# Tuning a nanobody against a Bacillota TNT domain-containing protein

The target, a TNT domain-containing protein or one domain of it: MKDEYTLKIGEVIDRYGPSNGTYTSPVVNGKPYSYGERALPYLEDVSKYHQYEVVSDFSNLKTYIDNCSDPTLKAQVDAAIQKYYCGDYSKLKAQIGEIAPGFGTIKGGTQIQLPLTVEQLEGLKLLKQIK

The starting nanobody: QVQLVESGGGLVQAGGSLRLSCAASGRTSSIYIMGWFRQAPGKERESVAAISSDLVPLHYADSVKGRFTISRDNSKNTVYLQMNSLKPEDTAVYYCAANSYDDRPGGKIEMYWGQGTQVTVSS

In silico complex, binder last:
Amino acid sequence: MKDEYTLKIGEVIDRYGPSNGTYTSPVVNGKPYSYGERALPYLEDVSKYHQYEVVSDFSNLKTYIDNCSDPTLKAQVDAAIQKYYCGDYSKLKAQIGEIAPGFGTIKGGTQIQLPLTVEQLEGLKLLKQIK
Amino acid sequence: QVQLVESGGGLVQAGGSLRLSCAASGRTSSIYIMGWFRQAPGKERESVAAISSDLVPLHYADSVKGRFTISRDNSKNTVYLQMNSLKPEDTAVYYCAANSYDDRPGGKIEMYWGQGTQVTVSS
């Protein structure tokens, strides 16, 4: 079960994987979840581990989309909103939840699913890679 | 929907072996990871082993490394757990689990569970 979540400036999230995906976890007090707590479908690869800082309030996501000056990025984002959200901007919310005990853990970690891919949110100036 | 049915549990003497099977049915094309959890009485459920759809083992619990082997037959949508050198502390209900994974915007990760099969290891 996941709930809507609004990422705030200064939050840090991380991901094992390429930037064209949406699943992340929070990094609280500098402590990432272990790989096993993430229930990911691939082997751990530390070279794919990255952290991102939230640099814009996600409550303003529509404004950043509307003001996007990169026409290629704007087209990709608009297409994703049509395809995955039926054009409904009110659904562009991150989702947060606890993973059931994941493979390799006694307890699952906290997962944050982004409303767009990491690379799209970086291009829109809502996330910045910091590691 | 995905249904998971375990088999192969039972009573075995310490040092013995068992092989668990779990067959998946339903919308199995979305299943990416299959694996096994176990829960002993009065304890939290713990992950035992997991394997990807590419037949790559992703995880073994430290307590079972070297003794248990996970494998998967995609043509039968079935995952197996070969349990060797069994110990009384391996006594538990063993649950098959599967997830689907979709990393696209709006995608879902869903977790499916079997009903469980009892493994009892006598000393």

Numbering runs sequentially along each chain, not by an antibody scheme. The binder's CDR3 lies across target R15, T22 and Y23 and reaches the helical residues Y84 and Y85. CDR1 and CDR2 meet the target loop carrying P41 and L43, while framework and CDR side chains surround target F103.

All structures and effects here are computed predictions, untested by experiment. Each variant builds on the best design so far, and its mutations are kept only if it improves on that design.

## K108->N

Which is predicted to bind more tightly, K108->N or the starting design? Neither; they look equivalent. Lysine and asparagine both merely graze target Y23, so the charge seems to matter little.

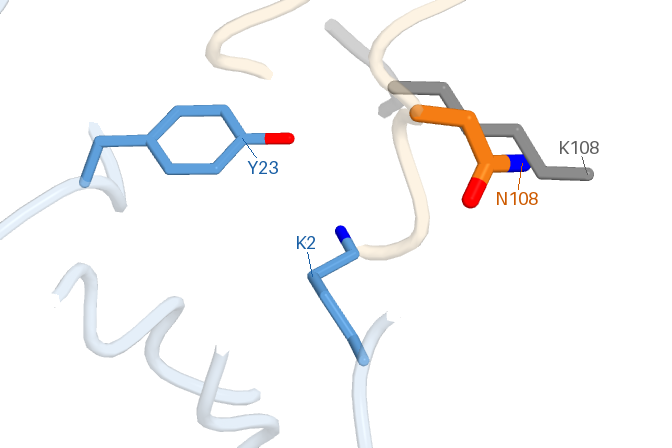
K108->N near target K2 and Y23, with the old side chain gray, the new one orange and target residues blue. Only one of the repeated predictions is pictured each time, with dashes for its possible hydrogen bonds; the text counts only contacts that most of the models share.

## G106->Y + K108->I

Does G106->Y + K108->I weaken predicted binding? Yes, it does. The backbone of binder G106 hydrogen-bonds to target Y85 beforehand, but the variant cannot be placed reliably. An aromatic ring may fit this stretch of CDR3 poorly, though isoleucine could also contribute.

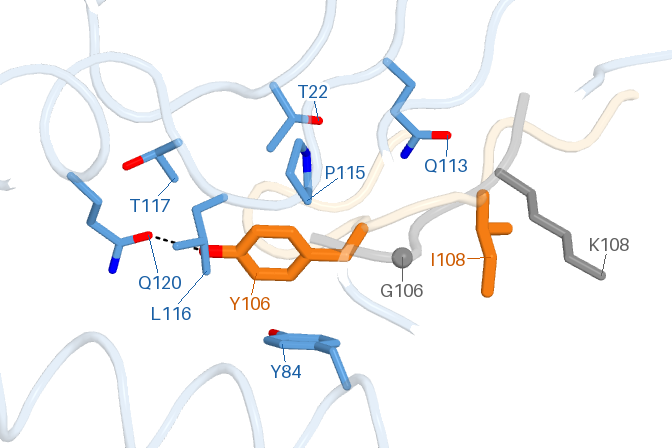
G106->Y + K108->I, with target T22, Y84 and Q113.

## H59->S

Is H59->S modelled as stronger, weaker or unchanged? Unchanged. In CDR2, histidine rests against target F103 and G104 and hydrogen-bonds to the G104 backbone. Serine only brushes F103, suggesting that these histidine contacts are dispensable here.

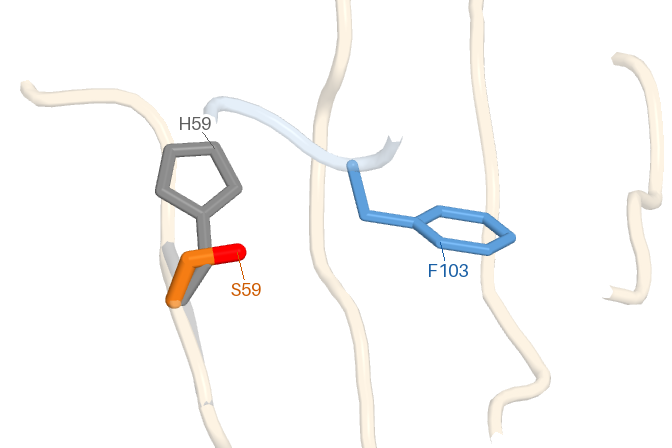
H59->S beside target F103, with the old binder laid onto the new pose.

## N99->K + G106->K

Which should bind more tightly, N99->K + G106->K or the starting design? The variant, by prediction, so both CDR3 mutations carry forward.

Binder K106 trades glycine's backbone hydrogen bond to target Y85 for packing against that residue, plausibly because lysine's long hydrocarbon stem suits a ring. Position 99 goes from leaning on target F103 to skimming A39, I99 and F103. Binder R104 gains a backbone hydrogen bond to target T22, though it also nears the like-charged K83. Neither lysine can be credited alone.

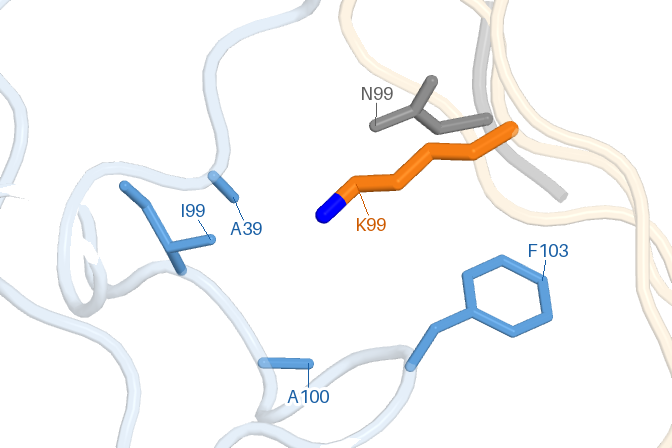
N99->K among target A39, I99, A100 and F103.

## D103->P + K106->F

Is D103->P + K106->F expected to weaken binding? Yes, greatly, and no dependable pose emerges. Binder D103 normally forms a salt bridge with target R15 and hydrogen bonds with T22 and Y23. Proline has neither the charge nor a backbone NH, a likely cost, although replacing binder K106 beside target Y85 may also hurt.

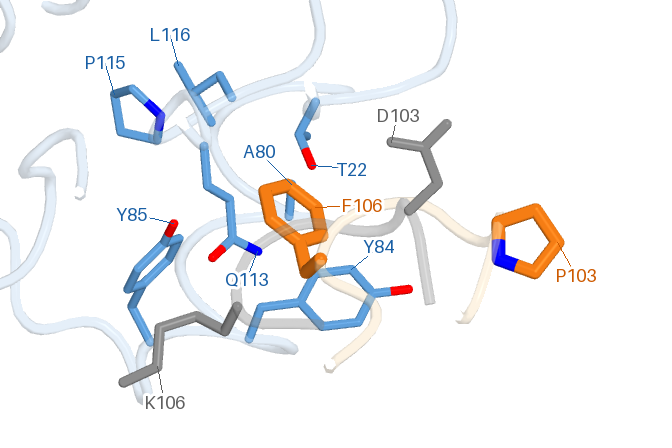
D103->P + K106->F, with target T22, Y84 and Y85.

## Y32->N

Where does Y32->N fall: stronger, weaker or no change? Stronger in the model, and it is kept. Both side chains at this CDR1 position sit against target P41, while binder L58 gains contact with target Y42. Removing the ring may let neighboring loops settle differently.

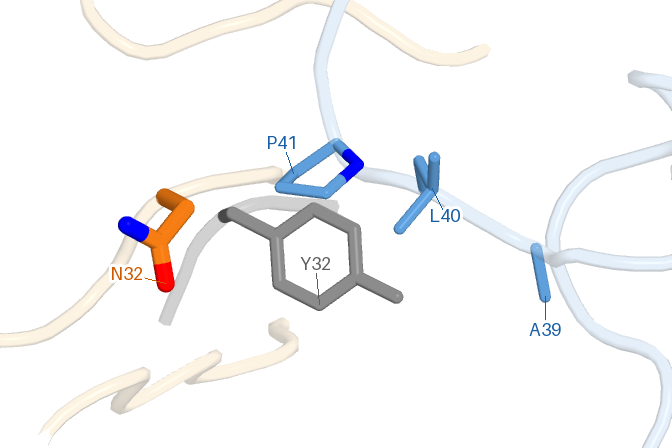
Y32->N beside target A39, L40 and P41.

## G35->I + Y101->V + P105->A

Compare G35->I + Y101->V + P105->A with the best design so far: which has the tighter predicted binding? The existing design, by far; the variant's placement is uncertain.

In CDR3, Y101 covers target Y23, L40 and P41, and P105 meets target T22, Y84 and Y85. Smaller residues probably cover less, while isoleucine adds bulk where CDR1 approaches target F103. These effects cannot be separated.

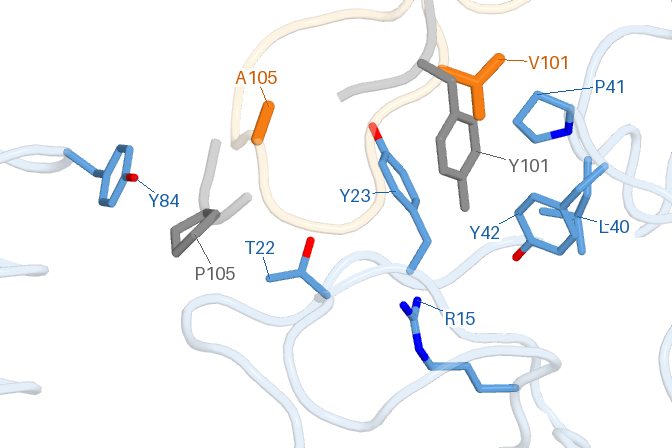
Y101->V + P105->A laid onto the earlier design's pose, with target T22, Y23, P41 and Y84.

## D102->L

Does D102->L weaken computed binding? Yes, severely, leaving no trustworthy pose. Binder D102 only grazes target Y23 and Q113, so its contacts do not explain the loss. Perhaps aspartate helps hold CDR3 in shape.

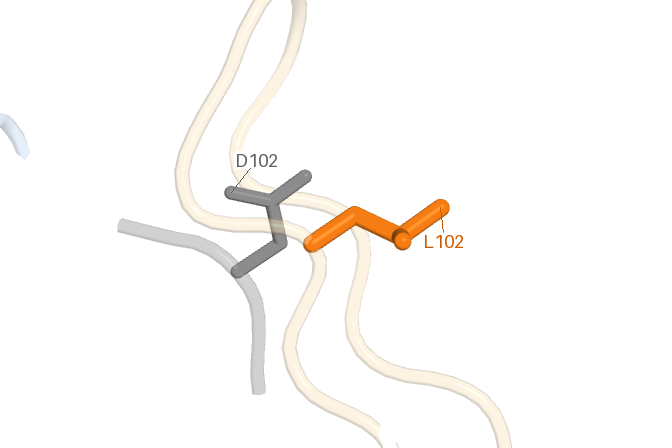
D102->L laid onto the earlier design's pose, with no target residue close enough to draw.

## Y101->L + R104->T

Would you class Y101->L + R104->T as stronger, weaker or unchanged? The prediction is weaker. Leucine retains target P41 but loses Y23 and L40, and binder L58 loses target Y42. Threonine preserves arginine's backbone hydrogen bonds and its contact with target Y84, and removes the like charge near K83. The missing ring at 101 is therefore the likelier cause.

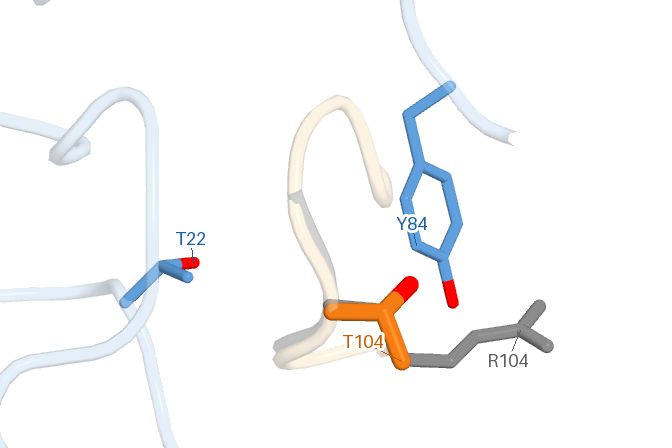
R104->T beside target T22 and Y84.

## N32->R

Which does the model favor, N32->R or the best design so far? Neither, so N32 stays. Both residues contact target P41. Since long arginine does as well as short asparagine, the earlier gain may reflect losing tyrosine's ring more than shrinking the side chain.

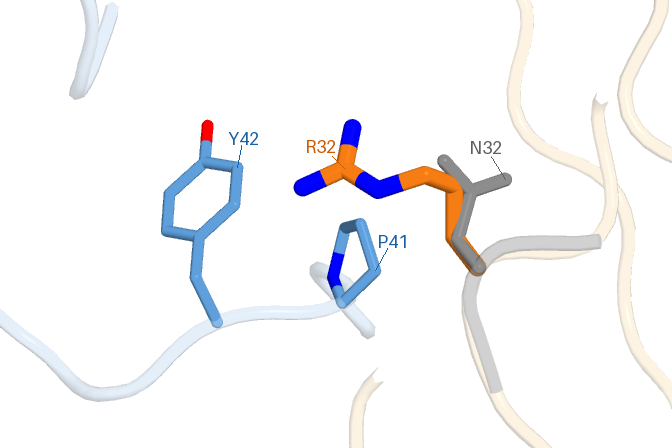
N32->R beside target P41 and Y42.

## G35->E + A50->E + Y101->F

Does G35->E + A50->E + Y101->F lower predicted affinity? It does. Phenylalanine keeps tyrosine's contacts with target Y23, L40 and P41. However, binder G35 and A50 border target F103, and neither glutamate makes a lasting contact. Framework S47 also loses its hold on target F103 and G104. Charged groups probably suit this hydrophobic pocket poorly.

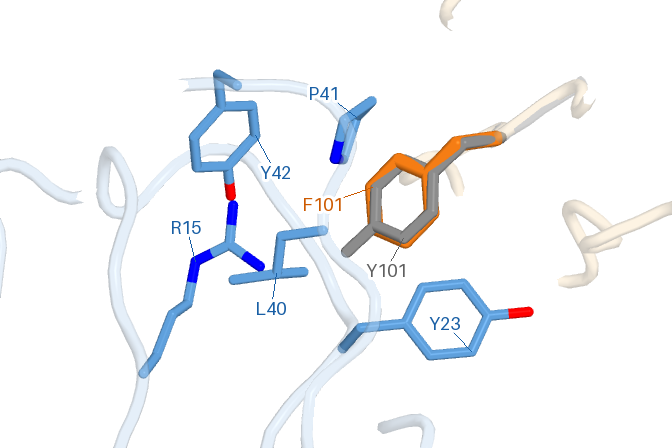
Y101->F with target Y23, L40 and P41.

## K99->V + R104->V

Stronger, weaker or no change for K99->V + R104->V? Weaker, as computed. Binder K99 by now hydrogen-bonds to the backbone of target A39, a bond valine loses. V104 keeps the backbone bonds to target T22 and Q113, while binder D103 rearranges its bonds to T22. The lost A39 bond or that rearrangement could be responsible.

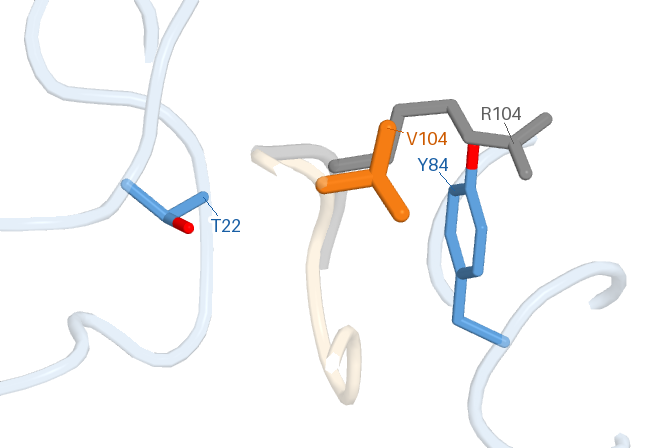
R104->V beside target T22 and Y84.

## P57->V + A97->L + P105->I

Which is expected to bind more tightly, P57->V + A97->L + P105->I or the best design so far? The variant, and all three mutations carry forward.

Binder I105 keeps proline's contacts with target Y84 and Y85 and exchanges T22 for L116 and T117, plausibly filling this largely hydrophobic patch better. Position 57 still only skims target L43, and 97 loses target F103. Framework F37 and E44 gain contacts with target P101 and I106, respectively. No single mutation's share is isolated.

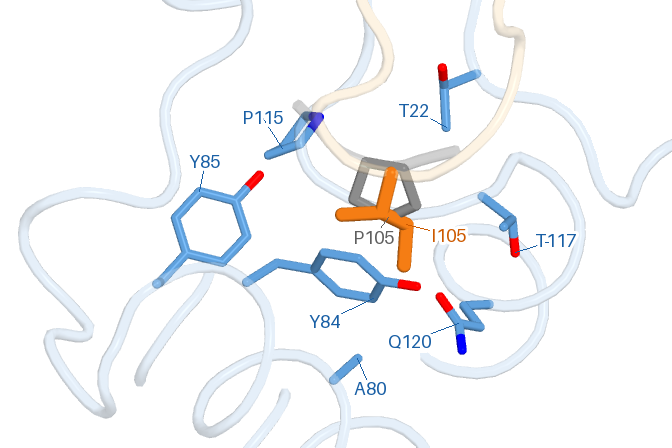
P105->I among target Y84, Y85, P115 and T117.

## L58->F

Does L58->F weaken modelled binding? Yes, sharply, and the binder has no reliable placement. In CDR2, leucine nestles among target P41, Y42 and F103. A larger, rigid ring probably overfills that space.

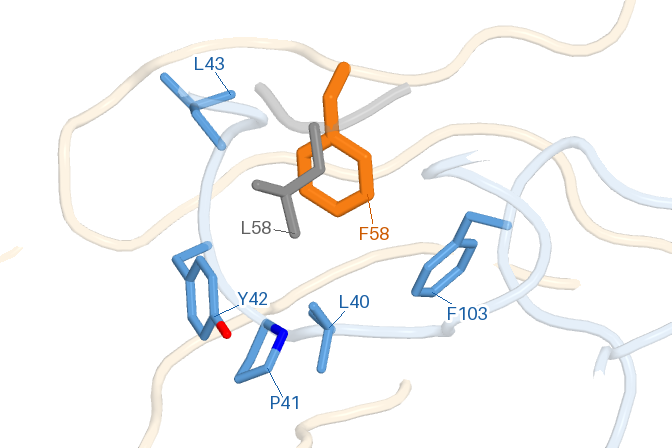
L58->F with target P41, Y42 and F103.

## V56->N + D103->N + K106->Y

Is V56->N + D103->N + K106->Y stronger, weaker or unchanged? Far weaker by prediction, with no convincing pose. The mutations put a polar group where valine meets target L43, remove the charge paired with R15, and replace the lysine lying against Y84 and Y85. Any of these could contribute.

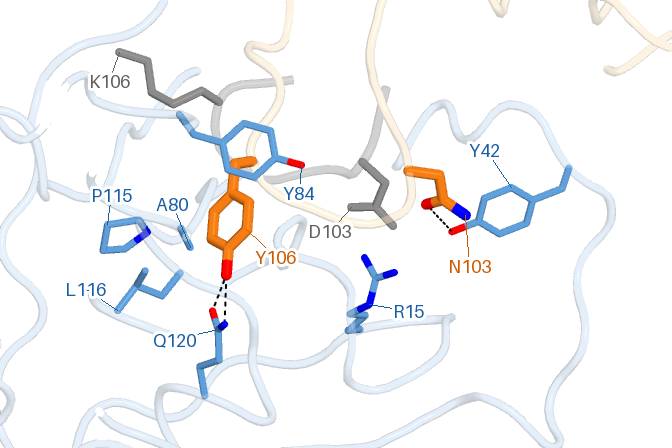
D103->N + K106->Y, with target R15, Y84 and L116.

## The resulting design

The best design overall carries Y32->N + P57->V + A97->L + N99->K + P105->I + G106->K and is predicted to bind far better than the start.

Its sequence: QVQLVESGGGLVQAGGSLRLSCAASGRTSSINIMGWFRQAPGKERESVAAISSDLVVLHYADSVKGRFTISRDNSKNTVYLQMNSLKPEDTAVYYCLAKSYDDRIKGKIEMYWGQGTQVTVSS

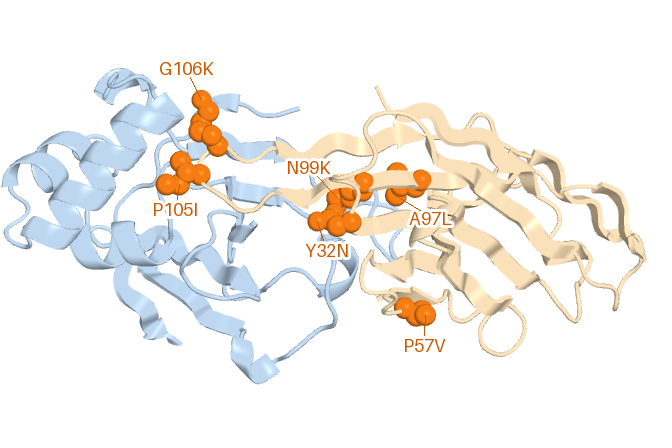
The final complex, with the target pale blue, the binder pale orange and side chains that differ from the start as orange spheres.

## What this target wants

In the binder's CDR3, the predictions favor an aromatic residue at 101 over target Y23, L40 and P41, and aspartate at 103 facing target R15 and T22. They also favor isoleucine at 105 and lysine at 106 against target Y84 and Y85, and lysine at 99 reaching target A39. These preferences are inferred from combined mutations.

Single mutations give firmer support for binder D102, for L58 beside target P41 and F103, and for asparagine or arginine over tyrosine at 32. Binder positions 59 and 108 tolerate the small polar replacements tried.

The predictions argue against leucine at 102 and phenylalanine at 58 and, less certainly, against aromatics at 106, losing the charge at 103, and glutamates at 35 and 50 around target F103.